# Covering a greasy patch ringed with charge on a P60 peptidase

The target is Peptidase P60 from Burkholderiaceae, possibly one domain of the full protein. The site poses a mixed problem: exposed aromatic and aliphatic side chains sit close to positively charged ones. A binder has to bury the first group in water-free contact without leaving the second group unpaired. Everything below, structures and outcomes alike, is a structure model's prediction, and none of it has been tested at the bench.

Target sequence: MMCTRAEFVAEARTWLHTPFKAQGRLKGIGVDCGGLVVCVAKSFGLTEFDVSGYKLRMGESLATYCEANMQRVALADADAADVLLFQWNGTPSHVAILTDRDHVIHAFVPNKEVIEHRLDDRMRSLIRCAYHVPGVV

Starting binder, an 86-residue minibinder: QEEQDERNRKTVEAADELEQEMAAAGKSDEEIMKALLERADGNLAVVIAYLMMSGFQEVLEDAVADIEDLNYKTFFQGIDIMAALN

The two are predicted to dock like this:
């Protein structure tokens, strides 16, 4: 299965304003950061992967899931539809989808919903890795 | 502003101390989370930010919708405080 970068981003944008909900997978009702990536990829048949039964403290699991399911790319080469992995205090903690080189869409806890916004220098400083979603062209 | 920033710093320091003590005593992550929430001393948004920075994923499900003062500023203030403690 394949889709273009523009199609991936357009589908992600259909999730705008979906409330944040841990383990949520339902557009308009609730989604978390990883759920947004998984749900958009599943809409094009790019993956069957998902995670259920989250542990209270996940440790390195988010990074493990990213490494197992996507292709690492150099941060300088990351572009629309690529996924950024962020870390807080050295712990992989959050993922977002690039909508262009300067903007992301994500289900972000402090904003309590899916939003799209410009990456400021603060968030850029917390990026751990960037990934390409297999099948996005 | 300066008074709230100092209160936030003390809250993060106390949470970090308590977590370390409880972890060393073999307490579960659930016991630690509950203790931190009970001792938030009216600064719940900052304690939630601390918990998220420490990797407590399930707190998000129970707390986020009800925490109006959890926002971009308070979240990253917690991160800055934790970075300074390390």
């Amino acid at each position: 299965m394949m889709c273009t970068r523009a199609e991936f981003v357009a589908e992600a944008r259909t999730w705008l304003h979906t409330p944040f909900k841990a383990q949520g997978r339902l557009k308009g009702i609730g989604v978390d950061c990883g759920g947004l990536v998984v749900c958009v990829a599943k809409s094009f048949g790019l993956t069957e992967f998902d995670v259920s039964g989250y542990k209270l403290r996940m440790g390195e699991s988010l990074a493990t899931y990213c490494e197992a399911n996507m292709q690492r790319v150099a941060l300088a080469d990351a572009d629309a539809a690529d996924v950024l992995l962020f870390q807080w205090n050295g712990t992989p903690s959050h993922v977002a989808i690039l909508t262009d080189r300067d903007h992301v869409i994500h289900a972000f806890v402090p904003n309590k919903e899916v939003i799209e916004h410009r990456l400021d220098d603060r968030m850029r400083s917390l990026i751990r890795c960037a990934y390409h979603v297999p099948g996005v062209v | 502003q300066e008074e709230q920033d100092e209160r936030n710093r003390k809250t993060v320091e106390a949470a970090d101390e308590l977590e370390q003590e409880m972890a060393a005593a073999g307490k579960s992550d659930e016991e630690i989370m509950k203790a931190l929430l009970e001792r938030a001393d009216g600064n719940l948004a900052v304690v939630i930010a601390y918990l998220m920075m420490s990797g407590f994923q399930e707190v998000l499900e129970d707390a986020v919708a009800d925490i109006e003062d959890l926002n971009y500023k308070t979240f990253f203030q917690g991160i800055d405080i934790m970075a300074a403690l390390n």

On the target, W88, F108, V109, P110, M123 and L126 supply the greasy surface, with F20 and M58 on nearby loops. R57, K112 and R122 bring positive charge, and D120 a negative one. The starting binder covers this mostly with helices 4 and 5. Each variant below is compared with the running best at that point.

## 1. N43D and A63M

N43 sits in a binder loop and A63 in helix 4. Neither had a steady contact with the target. It seems that the N43D/A63M variant binds the target much more strongly than the starting design, by prediction, so both substitutions were carried forward. Neither new side chain touches the target. Elsewhere, binder M52 gained W88, Q57 gained a hydrogen bond to S93 and V64 gained F20, while E19 and D29 lost their salt bridges with R57. The contacts don't show how the two substitutions caused this.

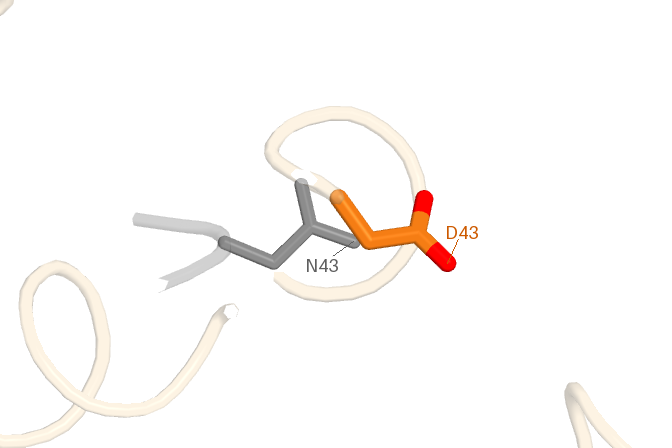
N43D in close-up, old side chain gray and new one orange, with no target residue (blue) near enough to be drawn. Throughout, dashed lines are the polar contacts of just the one model drawn; the text counts only contacts that most of the models share.

## 2. G55V and N71I

G55, in a binder loop, had no steady target contact, and N71, in another loop, only grazed P110. Together, G55V and N71I seem to diminish predicted affinity severely, and the running best stayed put. The model could not place this binder reliably, so there are no new contacts to read. One possible reason is that valine restricts a loop backbone that glycine leaves flexible.

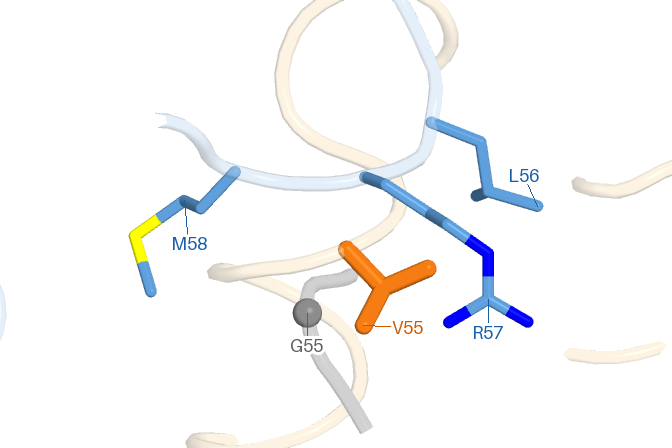
G55V, laid onto the earlier design's pose, near target residues L56, R57 and M58.

## 3. Q57F and L70K

Q57, in helix 4, packed against M58 and hydrogen-bonded to S93, both side chain and backbone. L70, in a loop, packed against V109, P110 and K112. Predicted affinity of the binder for the target following Q57F and L70K, with the running best as reference, decreases greatly; neither was kept. The docked position became uncertain. Lysine's charge probably suits the greasy V109/P110 surface poorly, though Q57F may share the blame.

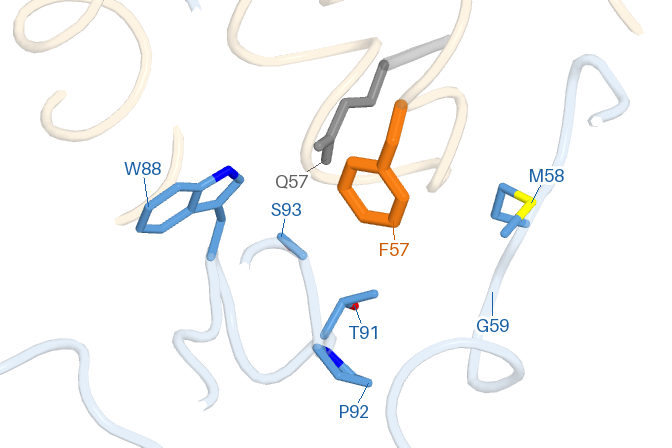
Q57F near target residues M58, W88 and S93.

## 4. E58V and M82L

E58, in helix 4, made slight contact with R57. M82, in helix 5, packed against W88 and N89. With E58V and M82L in place, the target is predicted to be engaged far worse than by the running best, which was retained. V58 turned to Y54, and L82 kept N89 but not W88. E19 and D29 regained their salt bridges with R57, but M52 lost W88 and V64 lost F20. The lost greasy contacts may have outweighed the regained charge pairs.

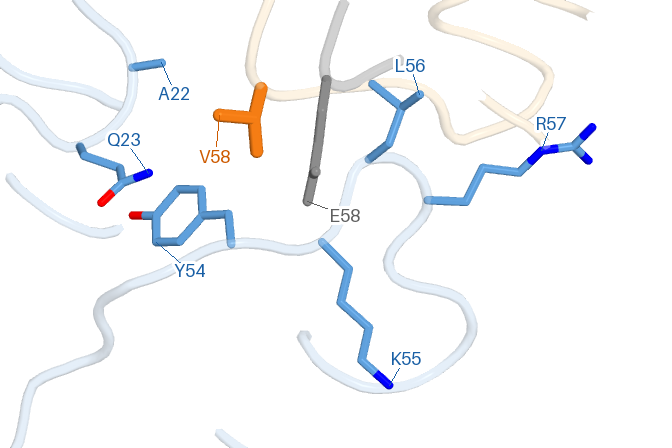
E58V near target residues Y54, L56 and R57.

## 5. G55A and L70F

This pair put alanine at the contact-free loop position G55 and phenylalanine at L70, which packed against V109, P110 and K112. The predicted binding call for G55A with L70F against the target is a heavy loss, and the running best was unchanged. No dependable pose emerged. Phenylalanine is greasy like leucine but bulkier, so poor fit is a plausible cause; G55A can't be excluded.

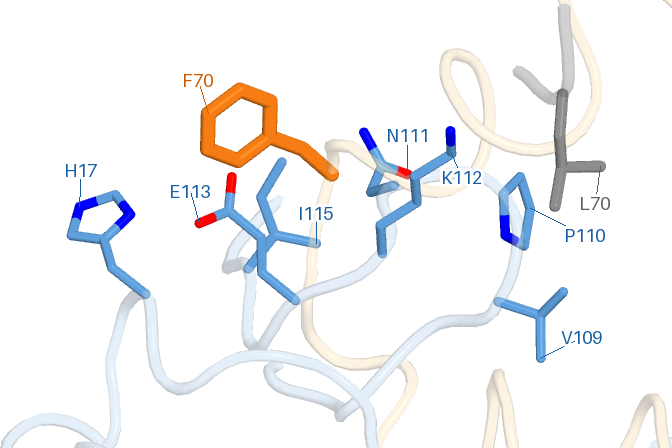
L70F, laid onto the earlier design's pose, near target residues V109, P110 and K112.

## 6. G55I and L70D

The same two positions again, now with a branched side chain at G55 and an acid in place of L70 and its V109, P110 and K112 contacts. G55I with L70D, applied to this binder, yields a much looser predicted binder of the target, and was dropped. The model lost confidence in the placement. Aspartate could in principle attract K112, but its charge is likely a poor match for V109 and P110.

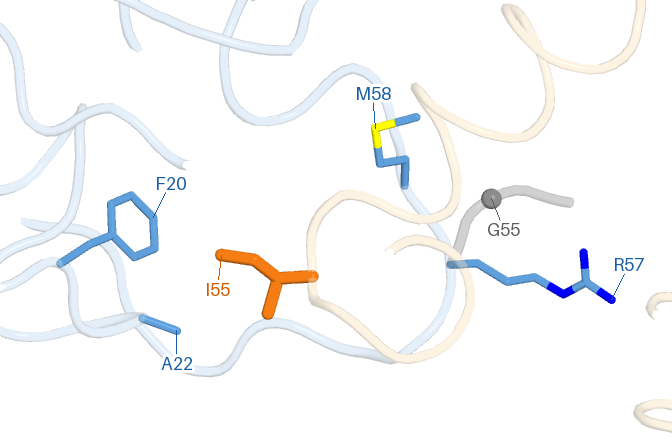
G55I, laid onto the earlier design's pose, near target residues F20, A22, R57 and M58.

## 7. D62N and I67P

D62, in helix 4, lightly brushed A22. I67, in a loop, used its backbone to hydrogen-bond with K112. It seems that the D62N/I67P variant binds the target far less strongly than the running best, again a prediction, and the running best stood. Its interface could not be modelled with confidence. Proline's backbone is rigid and poorly suited to hydrogen bonding, which may have cost the K112 link.

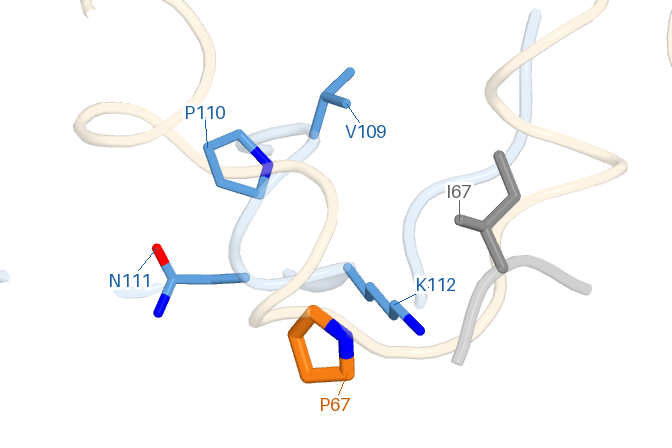
I67P, laid onto the earlier design's pose, near target residues V109, P110 and K112.

## 8. Q57I and E61L

Q57 packed against M58 and hydrogen-bonded to S93. E61, also in helix 4, lay against F20 and V109. Q57I and E61L together seem to diminish predicted affinity by a wide margin, so neither was adopted. The binder shifted on the target. I57 still met M58, but L61 touched nothing steadily, and V64 lost F20, V109 and K112. New contacts appeared, including E19 with R57 and F75 with F108. Losing V64's greasy contacts is a likely part of the cost.

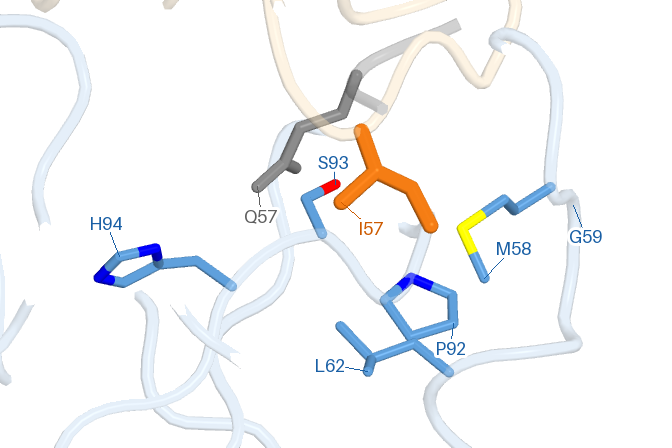
Q57I, with the old binder laid onto the new pose, near target residues M58 and S93.

## 9. E58A and F75H

E58 was in slight contact with R57, and F75, in helix 5, packed against W88, V109 and P110. Predicted affinity of the binder for the target following E58A and F75H, with the running best as reference, falls sharply, so the running best remained. No trustworthy contacts survived. Histidine is more polar than phenylalanine, probably a drawback on such a greasy surface, but E58A was changed too.

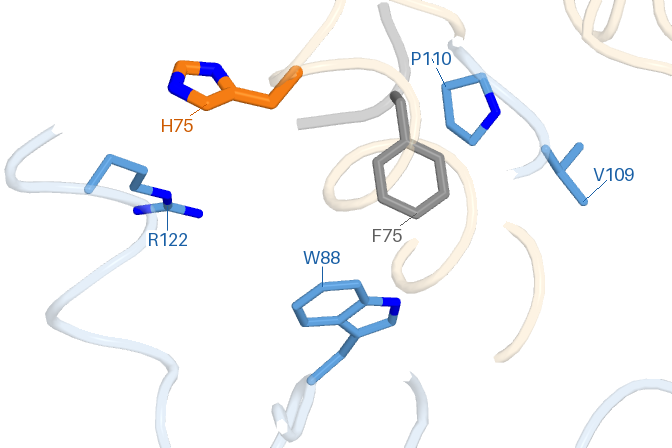
F75H near target residues W88, V109, P110 and R122.

## 10. Q57N and F75L

Here Q57, with its M58 and S93 contacts, became the shorter asparagine, and F75, against W88, V109 and P110, became leucine. With Q57N and F75L in place, the target is predicted to be engaged far worse than by the running best, which was kept. The model gave no settled binding position. Leucine stays greasy but lacks the flat aromatic ring, which may matter beside W88.

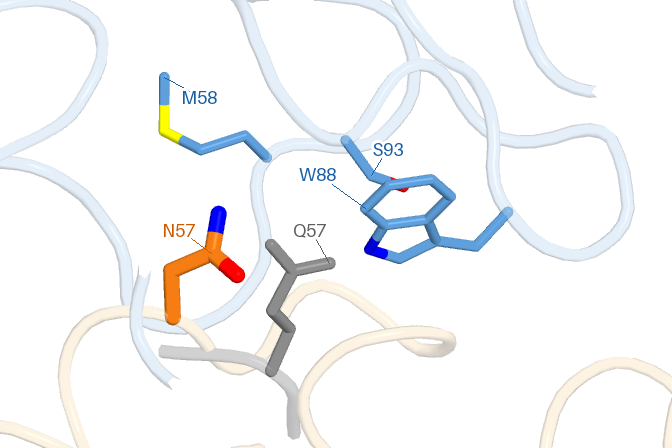
Q57N near target residues M58, W88 and S93.

## 11. L70I and D80E

L70 packed against V109, P110 and K112, while D80, in helix 5, formed a salt bridge with R122. The predicted binding call for L70I with D80E against the target is a loss, though not a dramatic one, and the running best held. E80 kept the salt bridge. I70 gained a backbone hydrogen bond to K112 but gave up L70's packing, and V64 lost F20. Reduced greasy contact is the likeliest reason.

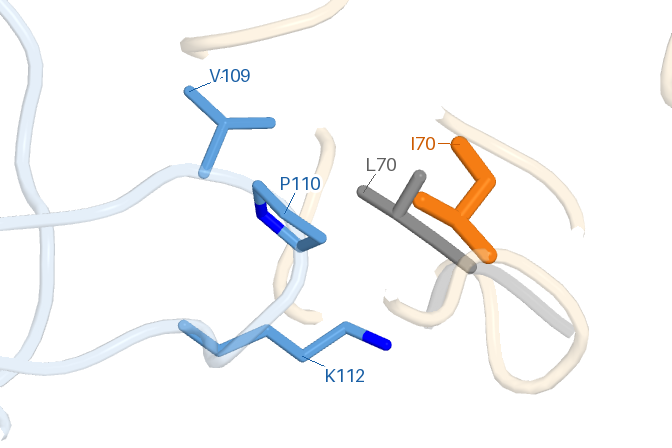
L70I near target residues V109, P110 and K112.

## 12. Y72H and F75Y

Y72, in helix 5, packed against F108 and M123 and hydrogen-bonded to D120. F75 covered W88, V109 and P110. Y72H with F75Y, applied to this binder, yields a far looser predicted binder of the target, and was set aside. The pose was too uncertain to interpret. Tyrosine at 75 keeps the ring but adds a polar hydroxyl, a possible misfit there; Y72H may have contributed equally.

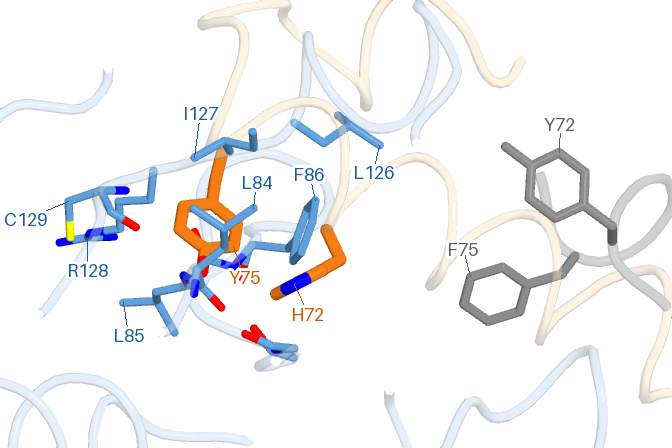
Y72H and F75Y, laid onto the earlier design's pose, near target residues including F86, L126 and R128.

## 13. F56Y and N71W

F56, in helix 4, had no steady target contact, and N71 just reached P110. It seems that the F56Y/N71W variant binds the target much less strongly than the running best, as modelled, and the running best carried on. Nothing reliable could be said of its contacts. Tryptophan is far bulkier than asparagine and may not fit beside P110.

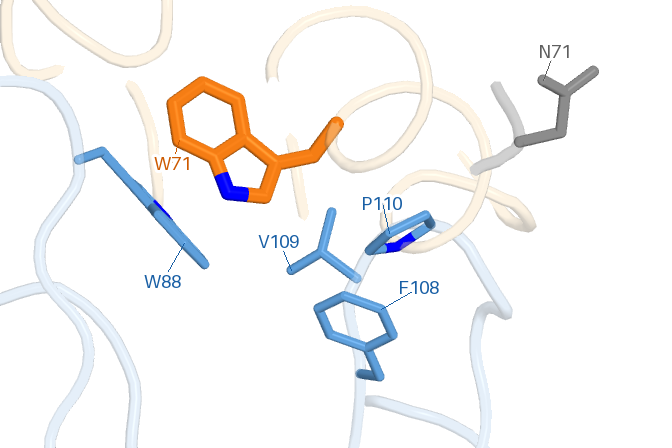
N71W, laid onto the earlier design's pose, near target residues W88, F108, V109 and P110.

## 14. G55I and Q57T

G55 had no steady contact; Q57 had M58 and S93. G55I and Q57T together seem to diminish predicted affinity strongly, and were not retained. I55 touched nothing steadily and T57 only skimmed M58. M53 gained N89, and D62 gained K21 and a hydrogen bond to the backbone of A22. Against that, V64 lost F20 and K112, and L70 lost K112. Threonine's shorter side chain may explain the weaker M58 contact.

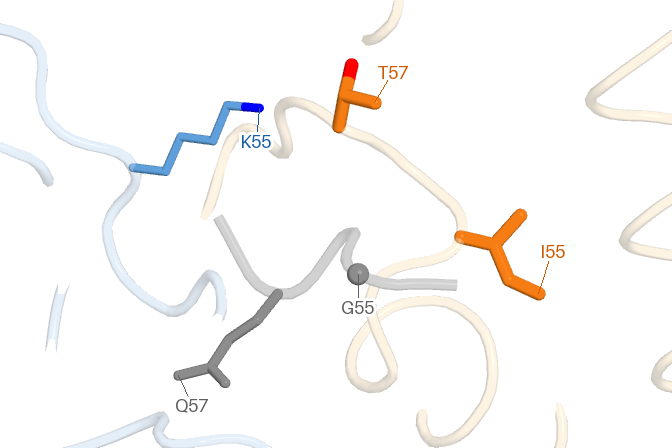
G55I and Q57T, with the old binder laid onto the new pose, near target residue K55.

## 15. E58D and F75W

E58, lightly touching R57, became the shorter acid aspartate. F75, on W88, V109 and P110, became the larger tryptophan. Predicted affinity of the binder for the target following E58D and F75W, with the running best as reference, decreases greatly, leaving the running best in place. The complex was not modelled confidently. Since E58D preserves the charge, tryptophan's extra bulk is a reasonable suspect, not a proven one.

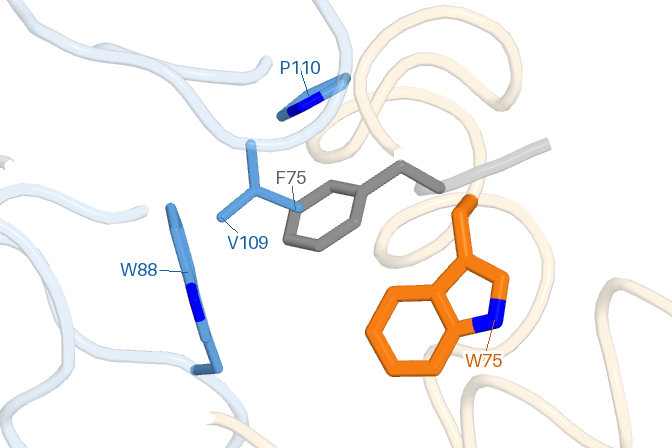
F75W, laid onto the earlier design's pose, near target residues W88, V109 and P110.

## 16. E58F and N71F

Two polar residues at the edge of contact, E58 beside R57 and N71 beside P110, both became phenylalanine. With E58F and N71F in place, the target is predicted to be engaged far worse than by the running best, so both were discarded. No firm pose remained. E58F removes a negative charge next to R57, which probably hurts, but N71F adds bulk at the same time.

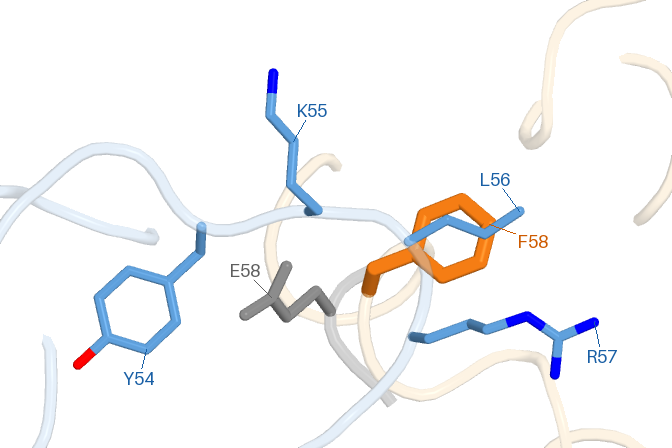
E58F, laid onto the earlier design's pose, near target residues Y54, L56 and R57.

## 17. M52F and E68K

M52, in helix 3, packed against W88. E68, in a loop, had only a marginal contact with K112. The predicted binding call for M52F with E68K against the target is a gain, and both were carried forward. F52 still packs against W88, and K68 remains marginal at K112. E58 now packs against R57 and forms a salt bridge with it, while Q57 lost its hydrogen bond to S93. An aromatic ring suits W88, and the new charge pair probably helps too.

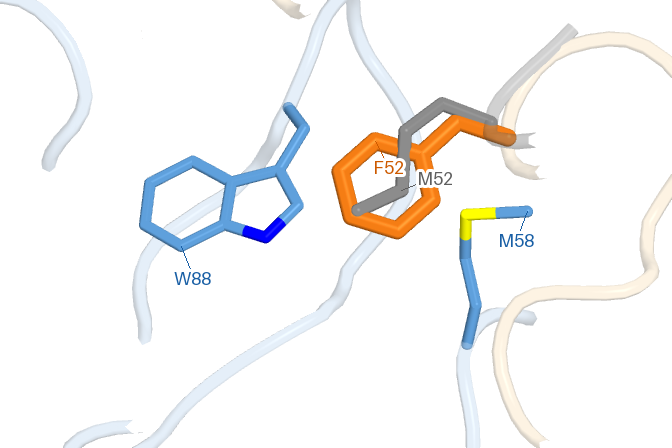
M52F near target residues M58 and W88.

## 18. V64Y and F76D

V64, in helix 4, packed against F20, V109 and K112. F76, in helix 5, reached W88, F108, R122, M123 and L126. V64Y with F76D, applied to this binder, yields a much looser predicted binder of the target, and the running best was left alone. The model found no secure placement. Aspartate puts a charge where a large greasy side chain had been, the more obvious problem, though V64Y was not tested apart.

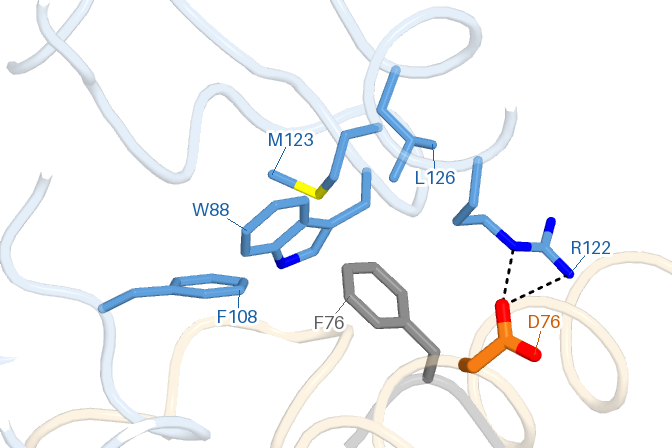
F76D near target residues W88, F108, R122, M123 and L126.

## 19. F56A and E61F

F56 had no steady target contact, and E61 packed against F20. It seems that the F56A/E61F variant binds the target more strongly than the running best, by prediction, so both substitutions were carried forward. A56 still touches nothing steadily, while F61 packs against M58 and V109. A greasy ring probably suits those two neighbours better than a charged acid does; what F56A contributed is unclear.

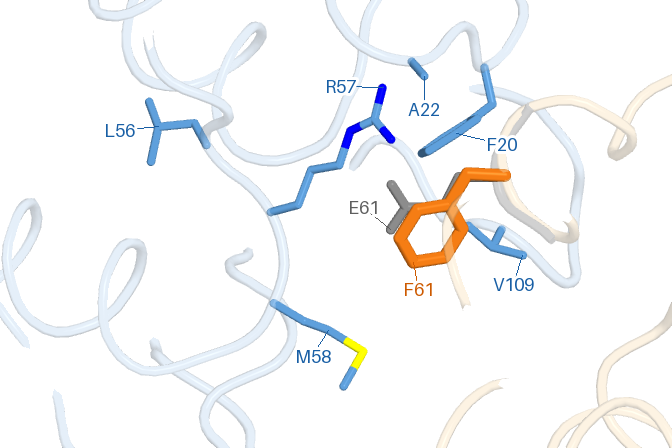
E61F near target residues F20, M58 and V109.

## The final design

The best design overall is this last one, carrying N43D, A63M, M52F, E68K, F56A and E61F. It is predicted to bind far more strongly than the starting binder.

Final binder sequence: QEEQDERNRKTVEAADELEQEMAAAGKSDEEIMKALLERADGDLAVVIAYLFMSGAQEVLFDMVADIKDLNYKTFFQGIDIMAALN

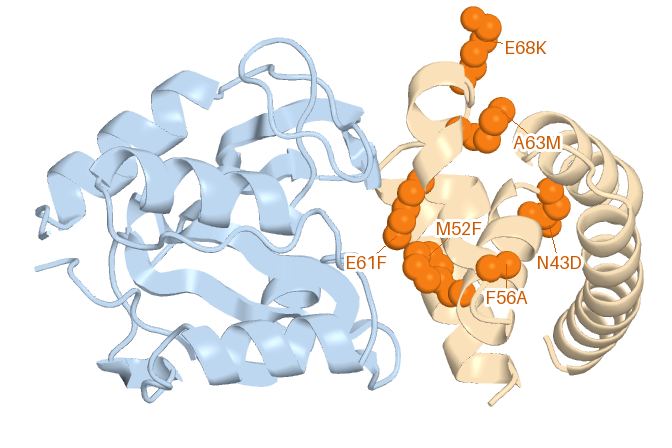
The whole final complex, target pale blue and binder pale orange, with side chains that differ from the start as orange spheres.

## What this target wants from a binder

The predictions favor a greasy core from helix 5 and its neighbours. F75 covers W88, V109 and P110, and F76 covers W88, F108, M123 and L126. Histidine, leucine, tyrosine and tryptophan at 75 all came with large predicted losses, always alongside a second substitution, so phenylalanine is the safe choice there. L70 and V64 extend the core over V109 and K112. At 70, lysine, aspartate and phenylalanine accompanied large losses and isoleucine a smaller one, which favors leucine.

Aromatic rings at 52, facing W88 and M58, and at 61, facing M58 and V109, appeared in improved designs, though each had a partner. Leucine at 61 did not help in its one pairing, so greasiness alone may not be enough.

Around the rim, the predictions favor acids facing the target's arginines: E58 for R57 and D80 for R122. Y72 adds a hydrogen bond to D120, and the backbone of I67 one to K112. Q57 is best left alone, yet its bond to S93 seems dispensable, since a better design lost it.

What to avoid, on this evidence, is charge in the greasy core, bulky greasy residues at N71, and any side chain at G55, where alanine, valine and isoleucine all accompanied large losses. Those substitutions were paired, so these remain cautions rather than rules.